The site on this target, an MPN domain-containing protein from Chloroflexota, mixes greasy strand residues with charged side chains and polar loops. A binder has to cover the hydrophobic surface without stranding polar groups that water would otherwise satisfy.

Target: MQALEQEHLRVMLLDRRNRVMEIVDLYRGSVSSSQIRVGEIFREAVRKNASAIIVAHNHPSGDPTPSPDDVAVTRAILQAGKLLDVDVLDHLVIGQGCWVSLKERGLGFS

Starting nanobody: QVQLQESGGGLVQPGGSLRLSCAASGFTIIDYLMGWFRQAPGKEREFVAASLSVFGSTNYADSVKGRFTISTDNAKNTVYLQMNSLNSGDTAVYYCAAARPGGFSYSSPSSYDYWGQGTQVTVSS

Numbering runs sequentially along each chain and follows no antibody scheme. Every structure here, and every gain, loss or lack of change, is calculated and not measured. Mutations are always in the nanobody, and each round is compared with the parent, the best design so far.

## Round 1: positions 54 and 101

Val54 to Ile with Pro101 to Tyr is predicted to be deleterious. In CDR2, the larger residue 54 adds the target's Val20 to its partners Met12 and Ile23. In CDR3, Tyr101 trades the target's Leu14 for Met12, Val20 and Ile54. The binder's Phe104 meanwhile loses Met12 and its backbone hydrogen bonds to the target's Asp90 and Trp99, which may signal crowding.

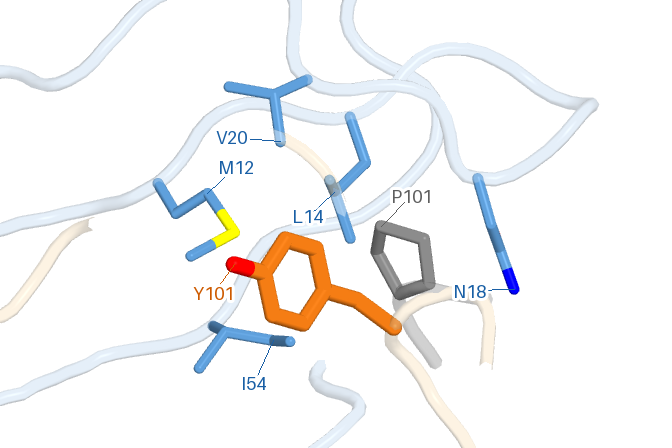
Pro101 to Tyr near the target's Met12, Leu14 and Val20, with the old side chain gray, the new one orange and target residues blue. Each close-up shows one of several predicted models, with close polar atoms joined by dashes; the text follows the consensus of the predictions, so the two can differ.

## Round 2: positions 104 and 105

Phe104 to Asn and Ser105 to Tyr, both in CDR3, are together predicted to be deleterious. In the parent, Phe104 lies against the target's Met12, Ile54 and Leu92, and Ser105 against its Glu104. The variant cannot be placed reliably, so lost hydrophobic packing is only a possible cause.

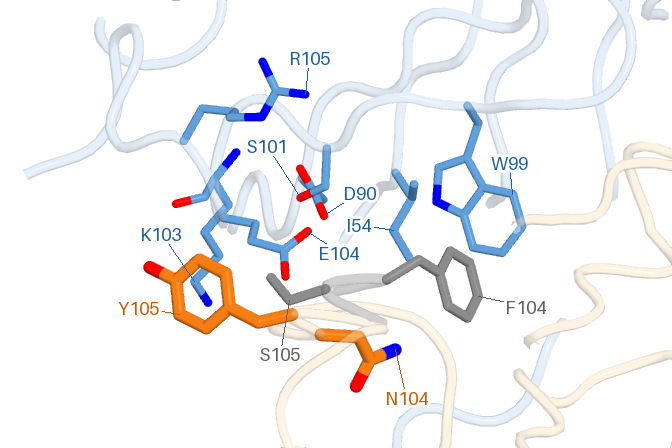
Phe104 to Asn and Ser105 to Tyr, overlaid on the parent's pose near the target's Ile54, Trp99 and Glu104.

## Round 3: positions 55 and 59

A strongly deleterious effect is predicted for Phe55 to Trp with Asn59 to Leu. These CDR2 residues have distinct jobs: Phe55 nestles among the target's Arg10, Met12, Ala56 and Leu92, while Asn59 hydrogen-bonds to the backbone of its Trp99. No dependable pose emerges, but tryptophan may be too large, and leucine's side chain cannot hydrogen-bond.

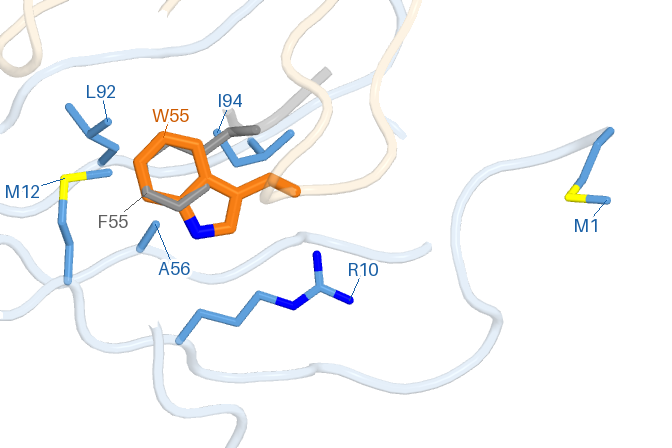
Phe55 to Trp among the target's Arg10, Met12, Ala56 and Leu92.

## Round 4: positions 102 and 105

Gly102 to Trp plus Ser105 to Gln is predicted to be deleterious. Gly102, in CDR3, only grazes the target's Asn18, Ile54, Leu89 and Lys103. The variant's placement is uncertain, though replacing glycine with a large ring could restrict the loop.

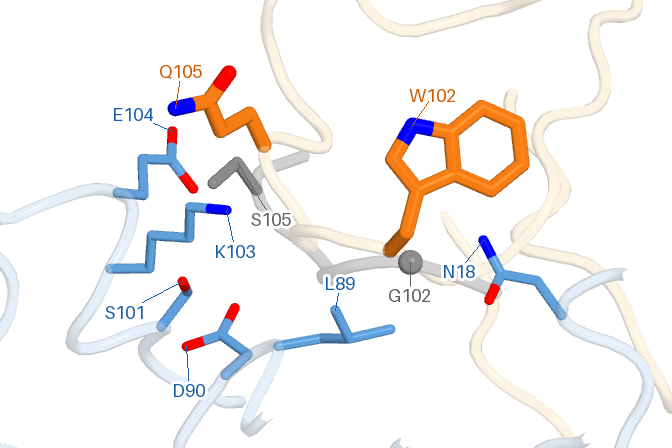
Gly102 to Trp and Ser105 to Gln near the target's Asn18, Leu89 and Glu104.

## Round 5: positions 52 and 105

For Leu52 to Phe with Ser105 to Ala, the prediction is deleterious. Phe52, in CDR2, keeps the target's Trp99 and reaches its Met12 and Leu92, while Ala105 stays against its Glu104. However, the binder's Ser57 and Phe104 lose hydrogen bonds to the target's Cys98 and Trp99, respectively. The added bulk may displace its neighbours.

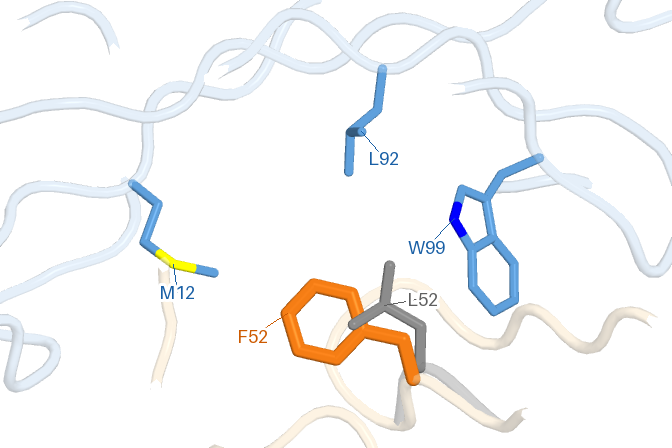
Leu52 to Phe beside the target's Met12, Leu92 and Trp99.

## Round 6: positions 52 and 59

Combining Leu52 to Gln with Asn59 to Thr is predicted to be deleterious. Both still touch the target's Trp99, but residue 59 no longer hydrogen-bonds to its backbone, and the binder's Phe104 loses its bond to the target's Asp90. Glutamine also puts a polar amide where leucine's hydrocarbon probably fits better.

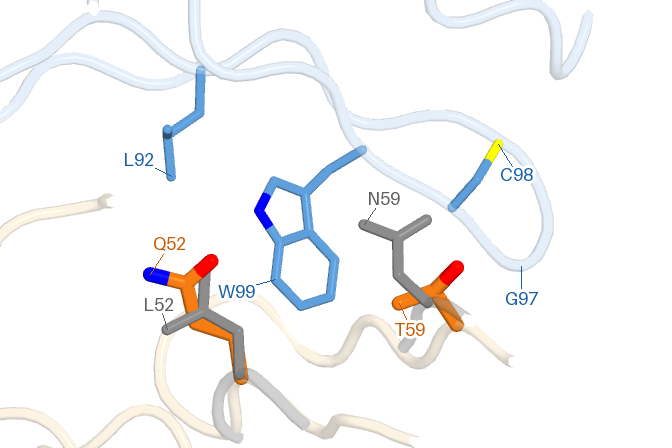
Leu52 to Gln and Asn59 to Thr around the target's Cys98 and Trp99.

## Round 7: positions 57 and 101

Ser57 to Ala with Pro101 to Tyr is predicted to be strongly beneficial, and this becomes the parent. Ala57, in CDR2, gives up the hydrogen bond to the target's Cys98 but adds Ile94 to its Trp99 contact. Tyr101 drops the backbone bond to the target's Asn18 and spreads across Met12, Leu14, Val20 and Ile54. Elsewhere, the binder's Asp31 gains a hydrogen bond to the target's Val20 backbone, while Phe104 loses contacts.

Better hydrophobic burial plausibly outweighs the losses. Tyr101 also appeared in round 1, so its companion mutation seems to matter.

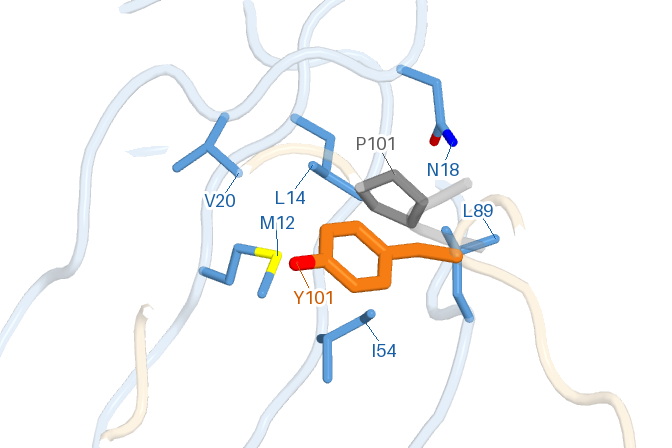
Pro101 to Tyr beside the target's Met12, Leu14, Val20 and Ile54.

## Round 8: positions 54 and 100

Val54 to Ile with Arg100 to Lys comes out as strongly deleterious in the prediction. Residue 54 extends from the target's Ile23 to Met12 and Val20, while CDR3 residue 100 remains peripheral, near the target's Arg17. The binder's Asp31 loses its hold on the target's Arg19 and Val20. As in round 1, isoleucine may compete with Tyr101 for space, though it is never tested alone.

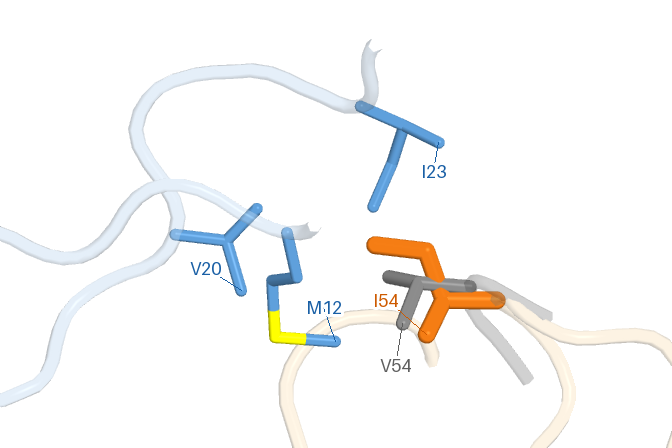
Val54 to Ile near the target's Met12, Val20 and Ile23.

## Round 9: positions 55 and 101

Phe55 to Arg with Tyr101 to Ser is predicted to be strongly deleterious. The parent's rings cover much of the target's hydrophobic face, including Met12, Leu14, Ile54 and Leu92. The variant has no trustworthy pose, but a charge and a small hydroxyl are likely poor replacements there.

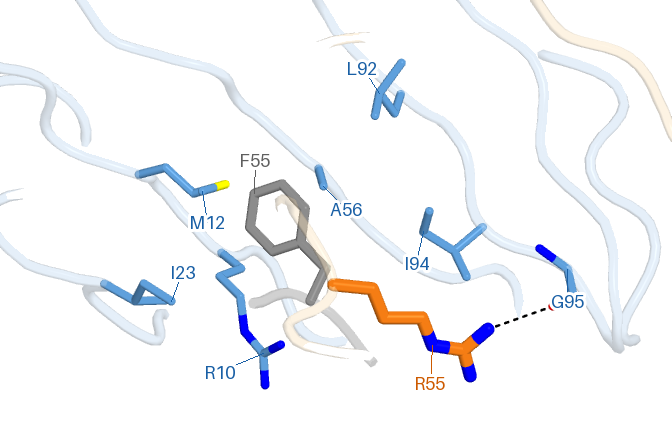
Phe55 to Arg near the target's Arg10, Met12 and Leu92.

## Round 10: positions 56 and 106

Gly56 to Asp and Tyr106 to Leu are jointly predicted to be beneficial, and both are carried forward. In CDR2, Gly56 only brushes the target's Met1 and Gln2, whereas Asp56 forms a backbone-to-backbone hydrogen bond with Met1. In CDR3, Leu106 rests on the target's Trp99, as tyrosine did. The new bond may help, although it does not involve the carboxylate.

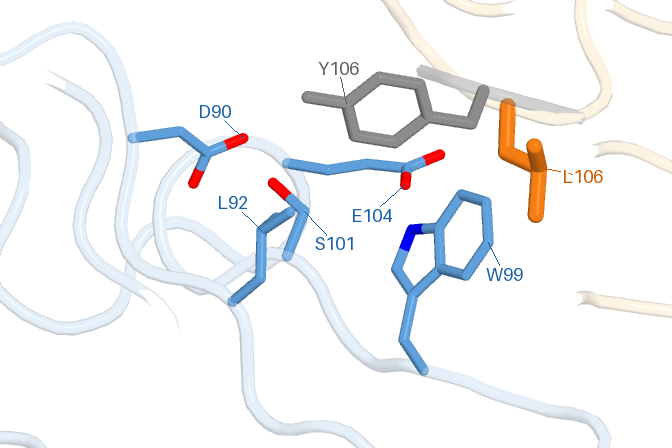
Tyr106 to Leu beside the target's Leu92 and Trp99.

## Round 11: positions 57 and 59

The prediction for Ala57 to Asp with Asn59 to Val is strongly deleterious, and the variant's pose is unresolved. Aspartate would put a charge where alanine meets the target's Ile94 and Trp99. Valine cannot reproduce asparagine's hydrogen bond to the Trp99 backbone. Either could be costly.

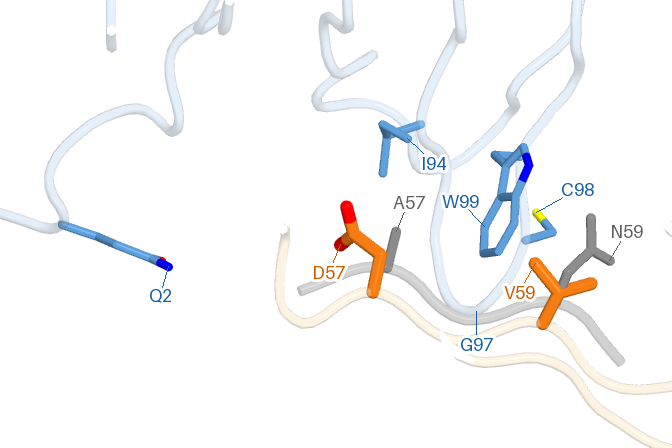
Ala57 to Asp and Asn59 to Val near the target's Ile94, Cys98 and Trp99.

## Round 12: positions 55 and 105

Phe55 to Tyr with Ser105 to Arg is predicted to be deleterious. Tyr55 keeps the ring's contacts and adds hydrogen bonds to the backbone of the target's Met12 and Ile54. Arg105 touches the target's Glu104 but lacks the hydrogen bond serine now makes. That loss, or the cost of burying a hydroxyl, may outweigh the new bonds.

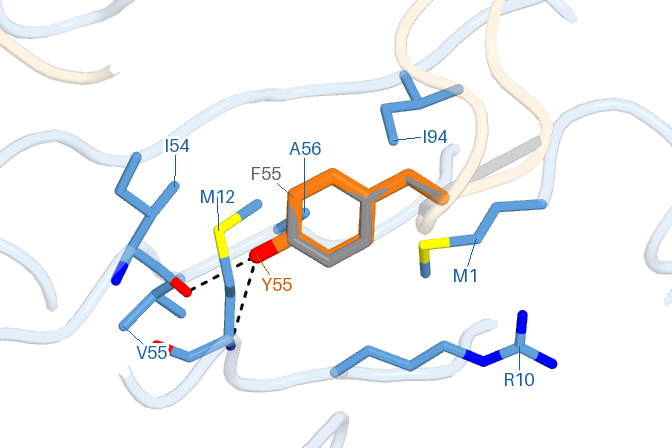
Phe55 to Tyr among the target's Met12, Ile54 and Ala56.

## Round 13: positions 31 and 55

Pairing Asp31 to Ser with Phe55 to Ile is predicted to be deleterious. Ser31, in CDR1, preserves the contacts with the target's Arg19 and Val20. Ile55 keeps its backbone bond to the target's Met1 but packs only against Met12, losing Arg10, Ile54, Ala56 and Leu92. An underfilled pocket is the likelier explanation.

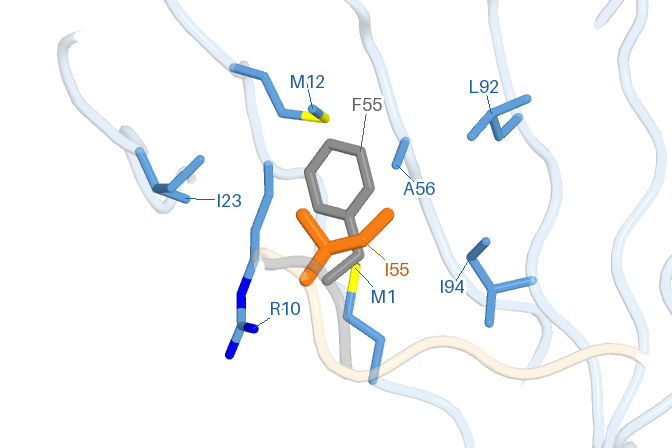
Phe55 to Ile near the target's Met12, Ala56 and Leu92.

## Round 14: positions 30 and 105

Ile30 to Val with Ser105 to Ala is predicted to be neutral, so the parent stays. CDR1 residue 30 skims the target's Val20 either way. Ala105 gives up the hydrogen bond to the target's Glu104, suggesting that this bond is dispensable and is unlikely to explain round 12.

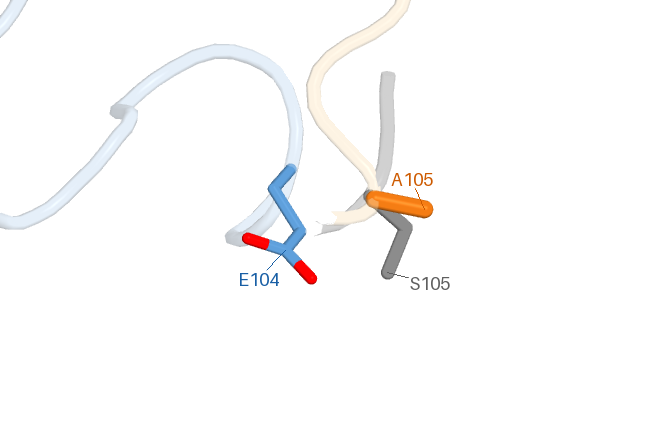
Ser105 to Ala beside the target's Glu104.

## Round 15: positions 57 and 104

A deleterious effect is predicted for Ala57 to Ser with Phe104 to Asn. Ser57 keeps the target's Ile94 and Trp99 without regaining its earlier hydrogen bond. The binder's Phe104 has no stable target contact by now, and asparagine only brushes the target's Lys103 and Glu104. These contacts leave the result largely unexplained.

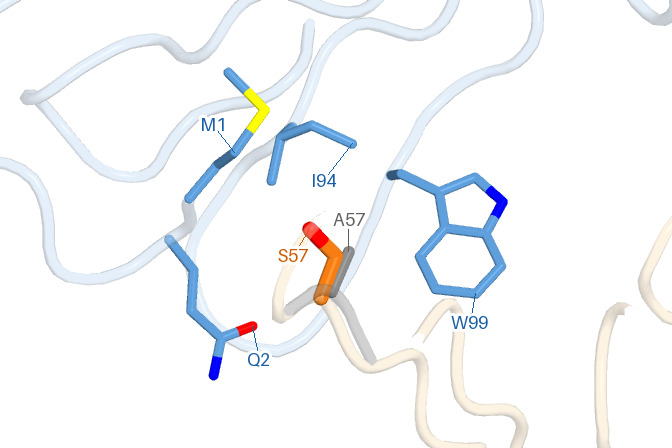
Ala57 to Ser near the target's Ile94 and Trp99.

## Round 16: positions 33 and 100

Leu33 to Tyr with Arg100 to Gly is predicted to be beneficial, and both are kept. Tyr33, in CDR1, meets the target's Trp99 as leucine did, while Gly100 gives up arginine's contact with the target's Asn18. Aromatic packing, or removing a positive charge near the target's Arg17, might help, but the contacts do not settle it.

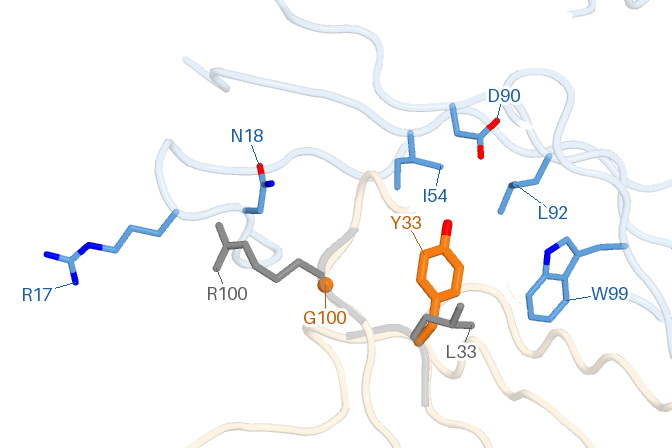
Leu33 to Tyr and Arg100 to Gly with the target's Arg17, Asn18 and Trp99.

## What this target wants

The best design comes from round 16 and is predicted to improve greatly on the start, with a confidently modelled interface. It carries Tyr33, Asp56, Ala57, Gly100, Tyr101 and Leu106.

Final nanobody: QVQLQESGGGLVQPGGSLRLSCAASGFTIIDYYMGWFRQAPGKEREFVAASLSVFDATNYADSVKGRFTISTDNAKNTVYLQMNSLNSGDTAVYYCAAAGYGGFSLSSPSSYDYWGQGTQVTVSS

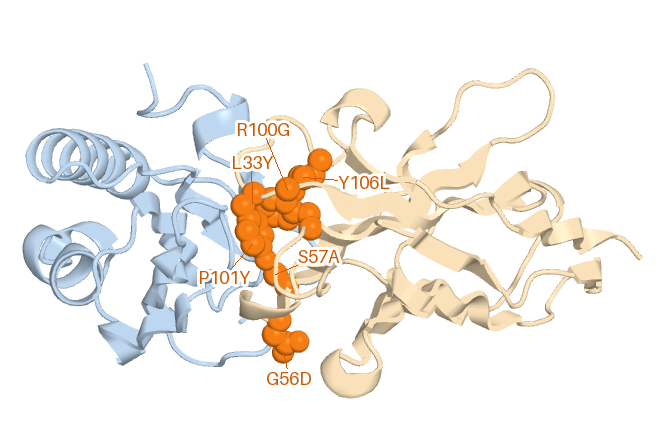
The final complex, with the target pale blue, the binder pale orange and side chains that differ from the start as orange spheres.

The predictions favor aromatic cover for the target's hydrophobic face: the binder's Phe55 by Met12, Ala56 and Ile94, and its Tyr101 across Met12, Leu14, Val20 and Ile54. The target's Trp99 suits a largely nonpolar surround, supplied by Tyr33, Ala50, Leu52, Ala57 and Leu106.

Hydrogen bonds to the target's backbone secure the edges. Asn59 bonds to the target's Trp99, Asp31 to its Val20, residues 55 and 56 to its Met1, Thr58 to its Cys98 and framework Tyr60 to its Gly97. Binder position 105 appears to accept serine or alanine.

The predictions argue against replacing the binder's Phe55 or Asn59, enlarging its positions 52, 54, 102 or 105, or putting polar groups at 52 or 57. Because mutations always come in pairs, these remain inferences about individual positions.